The binder covers a mostly helical surface of its target, a type II toxin-antitoxin system RelE/ParE family toxin from Bacillota. Exposed hydrophobic side chains lie there beside polar and charged ones.

Target sequence: MPGKNRLYTVKITETAWTLISHTVFLANVSVPAANKLIDSFVEATDSLASLPERSPWLEHDAIPFQKYRKLLFGKYYLALYQIQENSVYVVAVIDCRQDHTLLP

The binder is a 125-residue nanobody, whose three binding loops are called CDR1, CDR2 and CDR3.

Starting sequence: EVQLVESGGGLVQPGGSLRLSCAASGFTIRDSSMAWFRQAPGKEREGVSGIRTRVGFTYYADSVKGRFTISSDNAKNTVYLQMNSLRPEDTAVYYCARFLSSSGDDEPTEDSYYWGKGTLVTVSS

A model of the two together, with the target as the first chain:
Amino acid sequence: MPGKNRLYTVKITETAWTLISHTVFLANVSVPAANKLIDSFVEATDSLASLPERSPWLEHDAIPFQKYRKLLFGKYYLALYQIQENSVYVVAVIDCRQDHTLLP
Amino acid sequence: EVQLVESGGGLVQPGGSLRLSCAASGFTIRDSSMAWFRQAPGKEREGVSGIRTRVGFTYYADSVKGRFTISSDNAKNTVYLQMNSLRPEDTAVYYCARFLSSSGDDEPTEDSYYWGKGTLVTVSS
């Protein structure tokens, strides 16, 4: 029962909120495009309340082995998160199309 | 049954202010992305502002940034648009809209929203 069917509390860090906000703002997207992107982010991160171990690890030469898991949303964005006890911490948002050499 | 009822439109002088309300029923705005659009005579409907109400995330068209503020009151199931420093070019029918979704990777279209009936704002001397 524990682990496979339990619900986690999903917590979006201020850093992750800043990153998604910055992405939406600088992309100079229309209101409809912003609606879709934010909705997809919220839906994707809400889904982490169940079975958060399902997602693969982020692999990057500068990142310690198995530090962040990744979840794709909005076609080419990744929500990066960590699982600690009964919580899932969404800590960053990155764009798959860009070189991501600086992560928290 | 889903309904969006806009109110608060009217005639105002340039530089004036109005507050629009969108009372929602048939769904909880707390779990929705909501938006305001406007359509001036002879023009296509354009997005003005949006809000993801559960988290309070807001965004604005460049033409209204700094002058308009979107907000929500989840207890009243209502979205607001505070419009300050109004200009004649803000004259339009203002529509409240609920974002439903868009298929796959497609850009949202008018079918991606449920639309209210609109409220007229006229900015004139």

All structures and binding effects here are computed, and none is measured. Numbering runs sequentially along each chain, not by an antibody scheme, and residues are the binder's unless marked as the target's. Each round alters the working design, meaning the best one so far.

Ala35 in CDR1 only grazes target Val31 and Asn35. What is the binding verdict on Ala35Val?

Prediction: Favorable, with stronger binding expected. Valine rests against target Asn35, and its two extra methyl groups probably fill spare room. Nearby, Phe57 trades target Val24 for target Trp17, Tyr59 gains target Ile38, and Tyr113 leaves target Pro32. The change is kept.

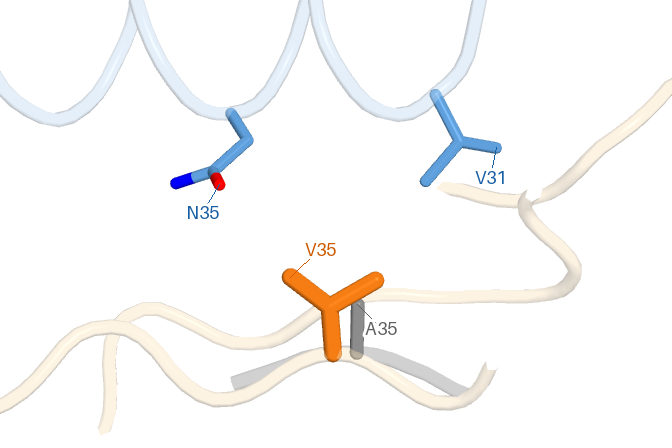
Ala35Val beside target Val31 and Asn35, with the old side chain gray, the new one orange and target residues blue. Throughout, dashed lines are the polar contacts of just the one model drawn; a bond that most other predictions lack is treated as absent in the text.

In CDR3, Asp106 makes a backbone hydrogen bond to target Lys36, while Thr109 has no lasting contact. Would Asp106Glu with Thr109Ser hurt the binder's grip?

Prediction: Yes, modelled binding weakens, and the pair is dropped. The backbone bond survives and Ser109 stays unengaged, but Tyr59 loses target Ile38. That loss may contribute, though neither change can be blamed individually.

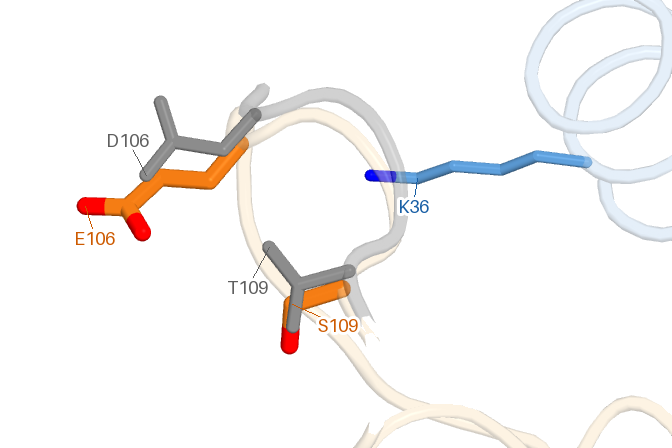
Asp106Glu and Thr109Ser, shown with target Lys36.

Arg52 in CDR2 lies against target Ile38 and Val42 and forms a salt bridge with target Asp39. Does Arg52His improve affinity?

Prediction: Yes, predicted affinity improves, and His52 joins the working design. It retains only the contact with target Val42, so the contacts do not explain the gain. Possibly the salt bridge fails to repay the cost of immobilizing arginine and stripping away its water.

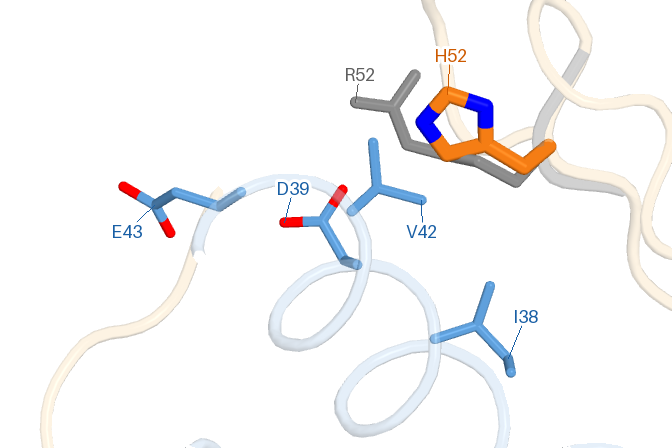
Arg52His with target Ile38, Asp39, Val42 and Glu43.

In CDR3, Glu107 hydrogen-bonds to target Ser30 and touches target Ala33, while Tyr113 hydrogen-bonds to target Asn35. After Glu107Pro and Tyr113Lys, does the nanobody bind more or less avidly?

Prediction: Far less avidly, by computation, and both are discarded. The variant cannot be placed reliably on the target, so its contacts are unknown. Proline's rigid backbone or the loss of the tyrosine ring could disturb the loop.

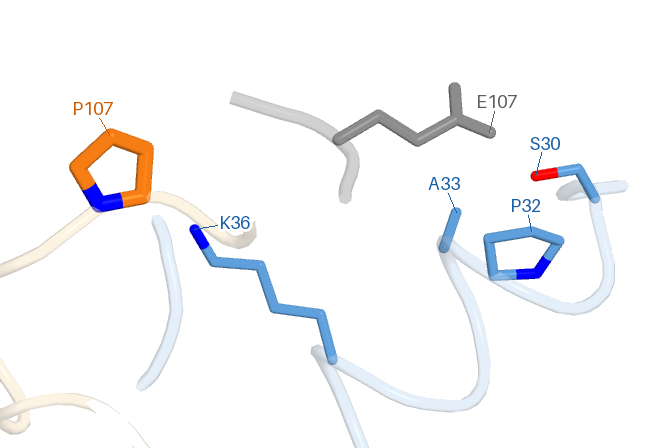
Glu107Pro overlaid on the earlier design's pose, with target Ser30, Pro32, Ala33 and Lys36.

Tyr59 in CDR2 touches target Val31, Ala34, Asn35 and Ile38, and Phe99 in CDR3 touches target Asn35 and Asp39. Is it true, as a colleague might think, that Tyr59Leu with Phe99Leu binds more poorly?

Prediction: No, it is predicted to bind more strongly, and both leucines are carried forward. Leu59 meets target Ala34 and Asn35, and Leu99 meets target Lys36 and Asp39. Target Asn35 loses its bond to Tyr113 but gains a backbone hydrogen bond with Met34. Ser33 settles against target Asp39, while Asp31 approaches the like-charged target Asp46. Smaller side chains may let the helix sit closer, but the credit belongs to the pair.

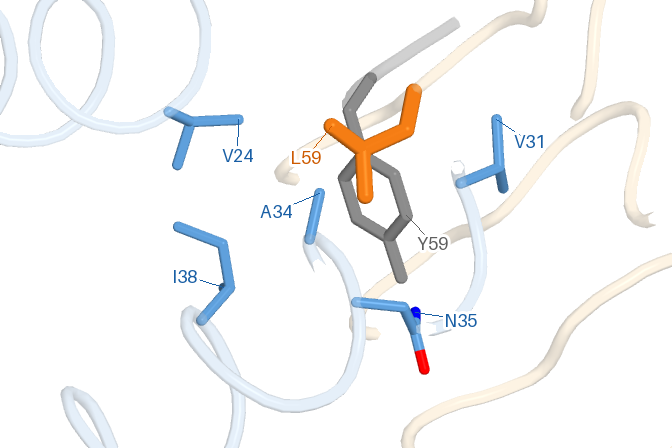
Tyr59Leu with target Val24, Val31, Ala34, Asn35 and Ile38.

Ser33 in CDR1 sits against target Asp39 and hydrogen-bonds to it, while Ser103 in CDR3 just brushes target Lys36. What is the verdict on Ser33Gly with Ser103Gly?

Prediction: Unfavorable, with weaker binding expected, so both serines stay. Gly33 only skims target Asn35 and Asp39, Gly103 skims target Lys36 and Ser40, and the Met34 backbone bond disappears. Losing the Ser33 hydroxyl is a plausible cause, although either glycine could also loosen its loop.

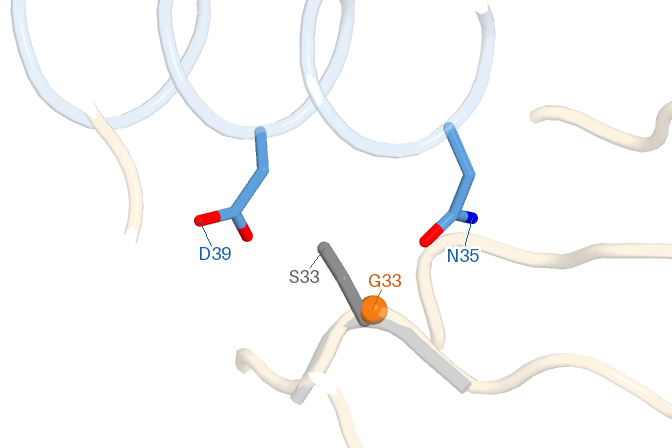
Ser33Gly with target Asn35 and Asp39.

Thr53 in CDR2 has no persistent contact with the target. Would Thr53Val hurt the grip?

Prediction: No, modelled binding holds steady, and the change is not adopted. Valine is equally unengaged, which probably explains the tolerance. Elsewhere Asp106 gains a salt bridge with target Lys75 and Asp31 parts from target Asp46, without net benefit.

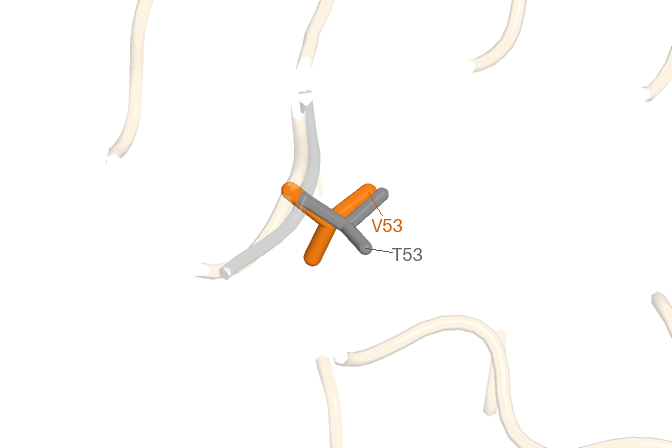
Thr53Val, with no target residue near enough to draw.

Ser33 offers target Asp39 a small hydroxyl, whereas asparagine carries a larger amide. Does Ser33Asn improve affinity?

Prediction: No, predicted affinity drops, and serine stays. Asn33 touches and hydrogen-bonds to target Asn35 instead. The backbone bonds from Met34 and Ile51 to that residue vanish, as does Ser102's contact with target Ser40. The amide seems a poorer fit for the space beside target Asp39.

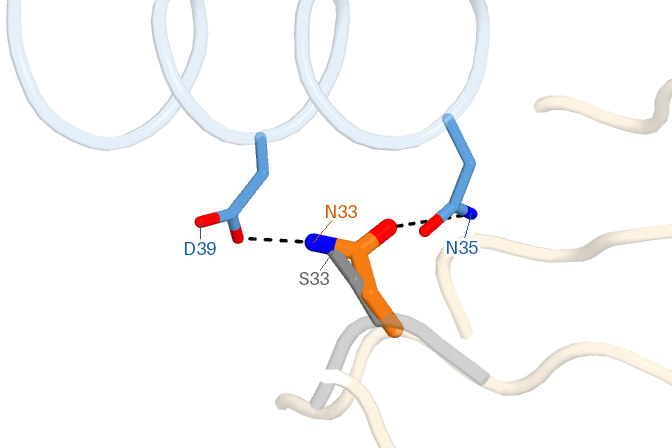
Ser33Asn with target Asn35 and Asp39.

Gly50 in CDR2 lies just within reach of target Val31 and Asn35. After Gly50Arg, is binding more or less avid?

Prediction: Far less avid in the model, so the change is rejected. No trustworthy bound arrangement emerges. Glycine has no side chain, and a long, charged one probably occupies space the target helix needs.

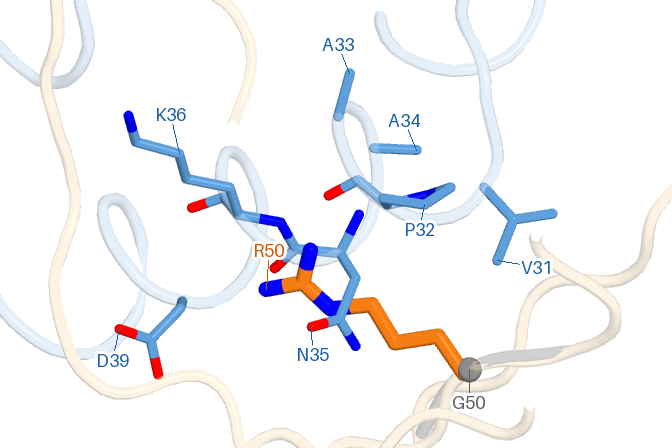
Gly50Arg overlaid on the earlier design's pose, with target Val31 through Lys36 and Asp39.

Leu99 rests against target Lys36 and Asp39. Is it true that Leu99Tyr binds more poorly than the working design?

Prediction: No, computed binding is comparable, and leucine remains. Tyrosine covers the same residues, suggesting that either bulky side chain serves. Ser101 replaces Ser102 in hydrogen-bonding to target Asp39, and the Met34 and Ile51 backbone bonds go without evident cost.

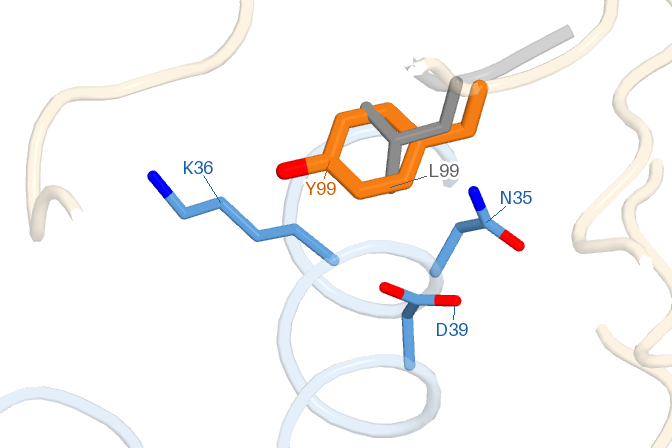
Leu99Tyr with target Asn35, Lys36 and Asp39.

Asp105 in CDR3 leans on target Lys75, in a loop outside the helical patch. What is the verdict on Asp105Tyr?

Prediction: Indifferent, with no real change in predicted binding, so aspartate stays. Tyrosine touches target Gly74 as well as target Lys75. Apparently the negative charge is dispensable and wider coverage adds little.

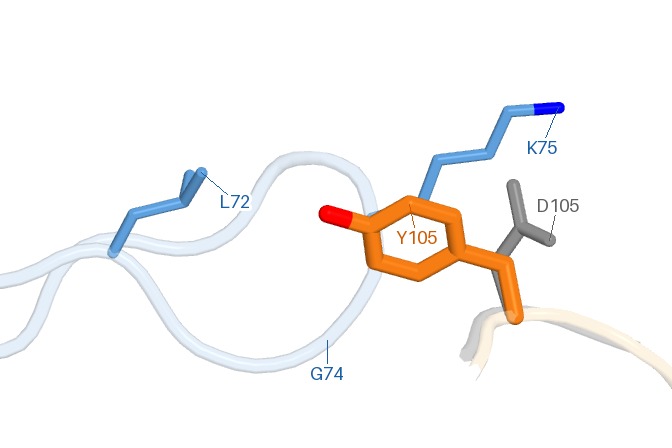
Asp105Tyr with target Leu72, Gly74 and Lys75.

Asp111 in CDR3 has no regular partner on the target. Would Asp111Gly hurt the grip?

Prediction: No, binding is expected to hold steady, and the working design stands. Glycine finds no partner either, so this side chain probably matters little to the interface.

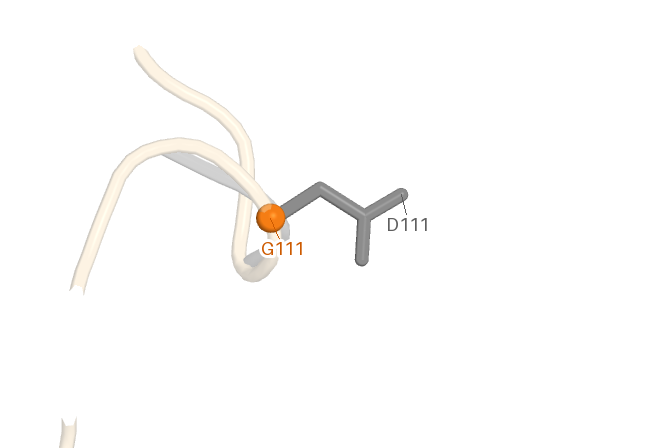
Asp111Gly, with no target residue close enough to show.

Ser33 is hydrogen-bonded to target Asp39, and tyrosine would carry its hydroxyl on a ring. Does Ser33Tyr improve affinity?

Prediction: No, computed affinity drops, and the change is set aside. Tyr33 touches target Asn35, Ile38 and Asp39, but its hydrogen bond goes to target Asn35. Ser101 gains a bond to target Glu43, while the Met34 and Ile51 backbone bonds and Ser102's bond to target Asp39 are lost. The ring likely crowds a site suited to serine.

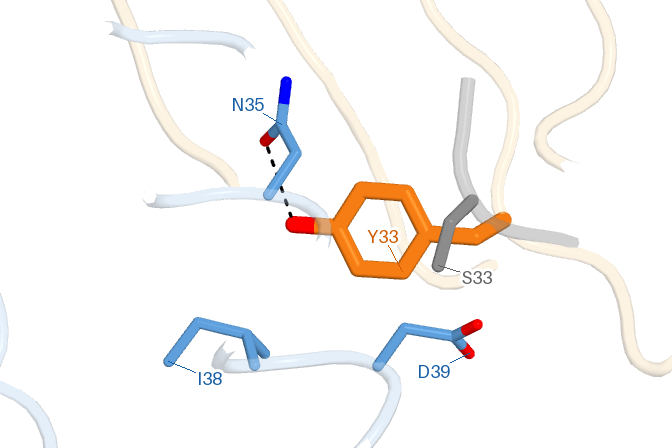
Ser33Tyr with target Asn35, Ile38 and Asp39.

Gly50 makes only glancing contact with target Val31 and Asn35. After Gly50His, does the nanobody bind more or less avidly?

Prediction: Far less avidly, as modelled, and glycine stays. Histidine touches and hydrogen-bonds to target Asn35, which also gains Leu99 and Tyr113 as partners but loses Met34, Ile51 and Leu59. Together with the arginine result, this suggests too little room for a large side chain, even one that makes a hydrogen bond.

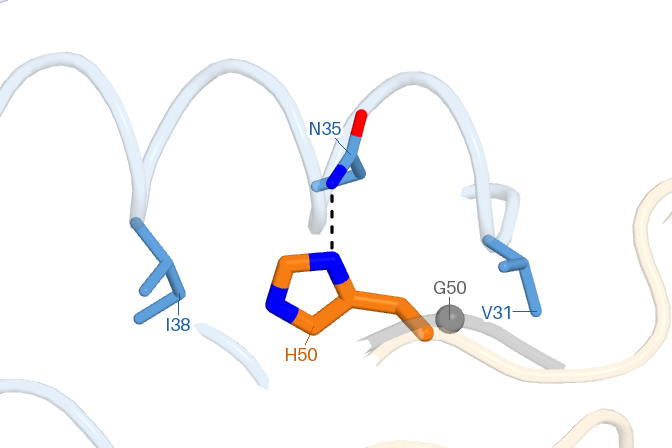
Gly50His with target Val31, Asn35 and Ile38.

Val35 sits against target Asn35. Would a colleague be justified in expecting Val35Ile to bind more poorly?

Prediction: No, predicted binding is comparable, and valine is retained. Isoleucine contacts target Val31 and Pro32 instead. This hydrophobic packing may offset the loss of the Met34 and Ile51 backbone bonds and of Glu107's bond to target Ser30.

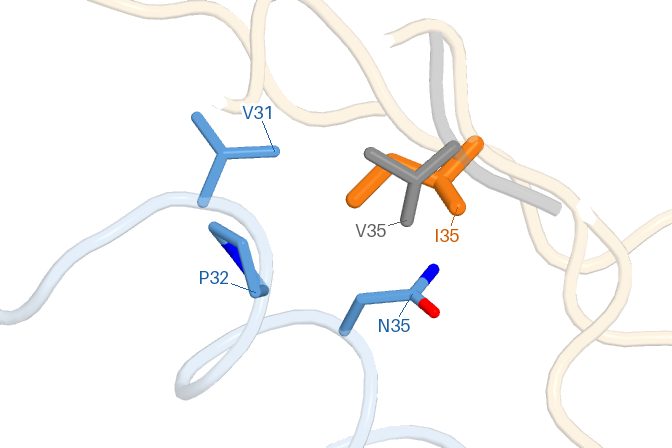
Val35Ile with target Val31, Pro32 and Asn35.

Ser103 scarcely reaches target Lys36. What is the verdict on Ser103Lys?

Prediction: Indifferent, with no real change in modelled binding, so serine stays. Lys103 makes the same faint contact, and its flexible chain can presumably keep the two positive charges apart.

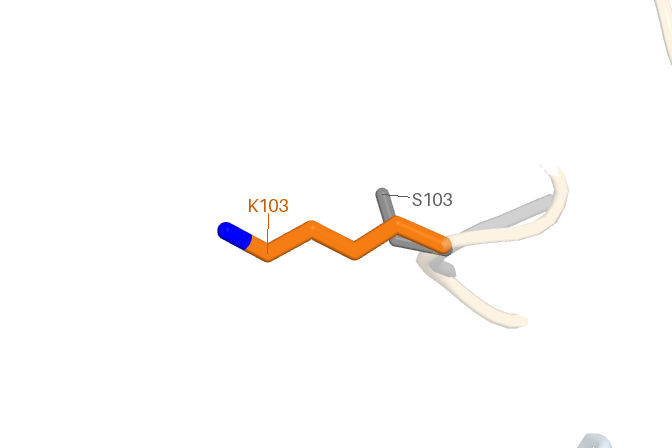
Ser103Lys, with no target residue near enough to draw.

Asp105 touches target Lys75. Would removing its side chain through Asp105Gly hurt the grip?

Prediction: No, computed binding holds steady, and the working design is unchanged. Glycine only brushes target Lys36 and Lys75, but neighboring Asp106 forms a salt bridge with the latter, perhaps compensating.

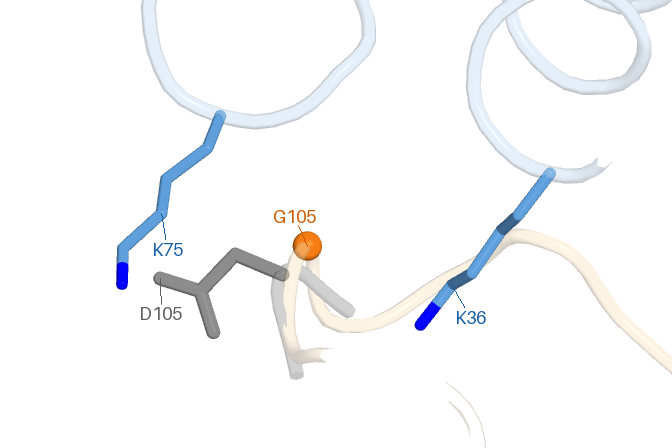
Asp105Gly with target Lys36 and Lys75.

Leu99 spans target Lys36 and Asp39, about a helical turn apart. Does Leu99Gly improve affinity?

Prediction: No, predicted affinity drops, and leucine stays. Glycine holds no lasting contact, Ile51 loses its backbone bond, and Ser102 leaves target Asp39. New hydrogen bonds from Ser33 to target Asn35 and from Ser102 to target Lys36 do not make up the difference. Since tyrosine is tolerated, missing bulk is the likely cause.

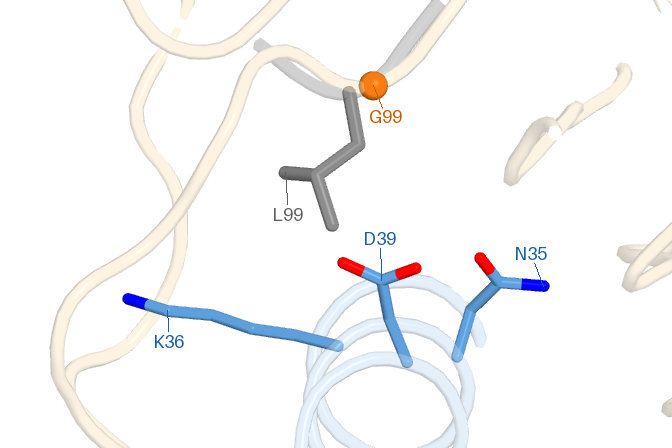
Leu99Gly with target Asn35, Lys36 and Asp39.

Val55 in CDR2 nestles against target Trp17 and Val42, while Ser101 in CDR3 grazes target Lys36. After Val55Pro and Ser101Arg, is binding more or less avid?

Prediction: Less avid in the model, and neither is kept. Pro55 retains only target Trp17. Arg101 lies against target Asp39 and Glu43, forming a salt bridge with the former. His52 gains target Ile38 and Asp39, Phe57 gains target Ile20, and Asp31 parts from target Asp46. However, the Met34 backbone bond and Ser102's bond to target Asp39 disappear. Proline may distort CDR2, or arginine may displace better-fitting partners, and this round cannot separate the two.

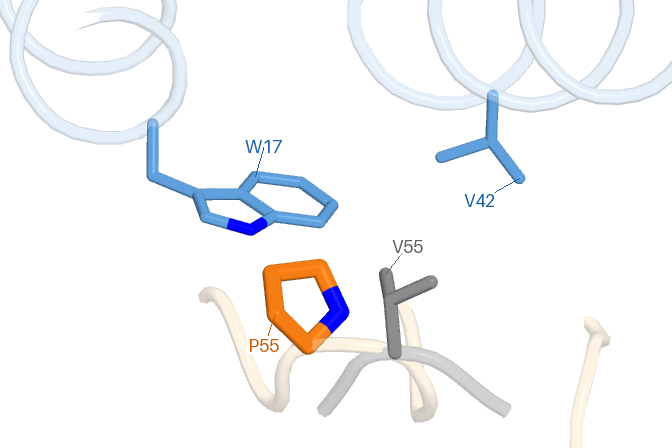
Val55Pro with target Trp17 and Val42.

The best design overall carries Ala35Val, Arg52His, Tyr59Leu and Phe99Leu. It is predicted to bind far better than the starting nanobody, and its interface is modelled with confidence.

Final sequence: EVQLVESGGGLVQPGGSLRLSCAASGFTIRDSSMVWFRQAPGKEREGVSGIHTRVGFTLYADSVKGRFTISSDNAKNTVYLQMNSLRPEDTAVYYCARLLSSSGDDEPTEDSYYWGKGTLVTVSS

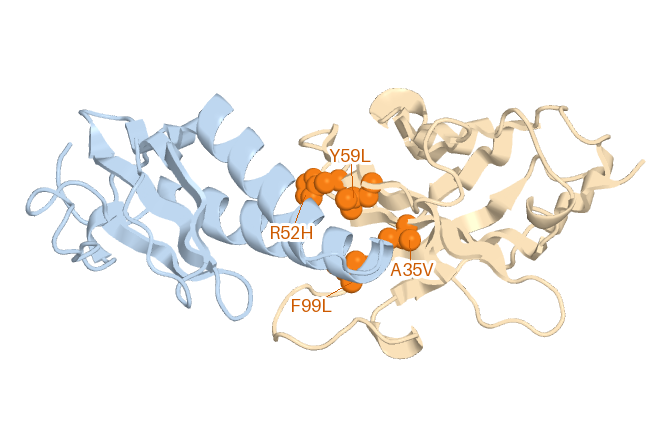
The whole final complex, with the target pale blue, the binder pale orange and side chains that differ from the start as orange spheres.

The predictions favor a close, uncrowded fit around target Asn35, Lys36 and Asp39. On the binder, that means serine at 33 to bond with target Asp39, glycine at 50 to leave room, and valine or isoleucine at 35. Position 99 wants the bulk of leucine or tyrosine, histidine does better than arginine at 52, and leucine at 59 is supported as part of a pair. The Met34 and Ile51 backbone bonds accompany this fit, though some variants lose them without penalty.

Around that center, hydrophobic Val55 and Phe57 cover target Trp17, Phe37 and Pro108 meet target Pro32, and Arg54 pairs with target Asp46, although none is tested alone. Positions 53, 103, 105 and 111 accept the single changes tried without gain. The predictions argue against large side chains at 33 or 50, glycine at 99, and all the discarded pairs, especially Glu107Pro with Tyr113Lys. On this surface, they favor a side chain of suitable size over one that simply adds a hydrogen bond or salt bridge.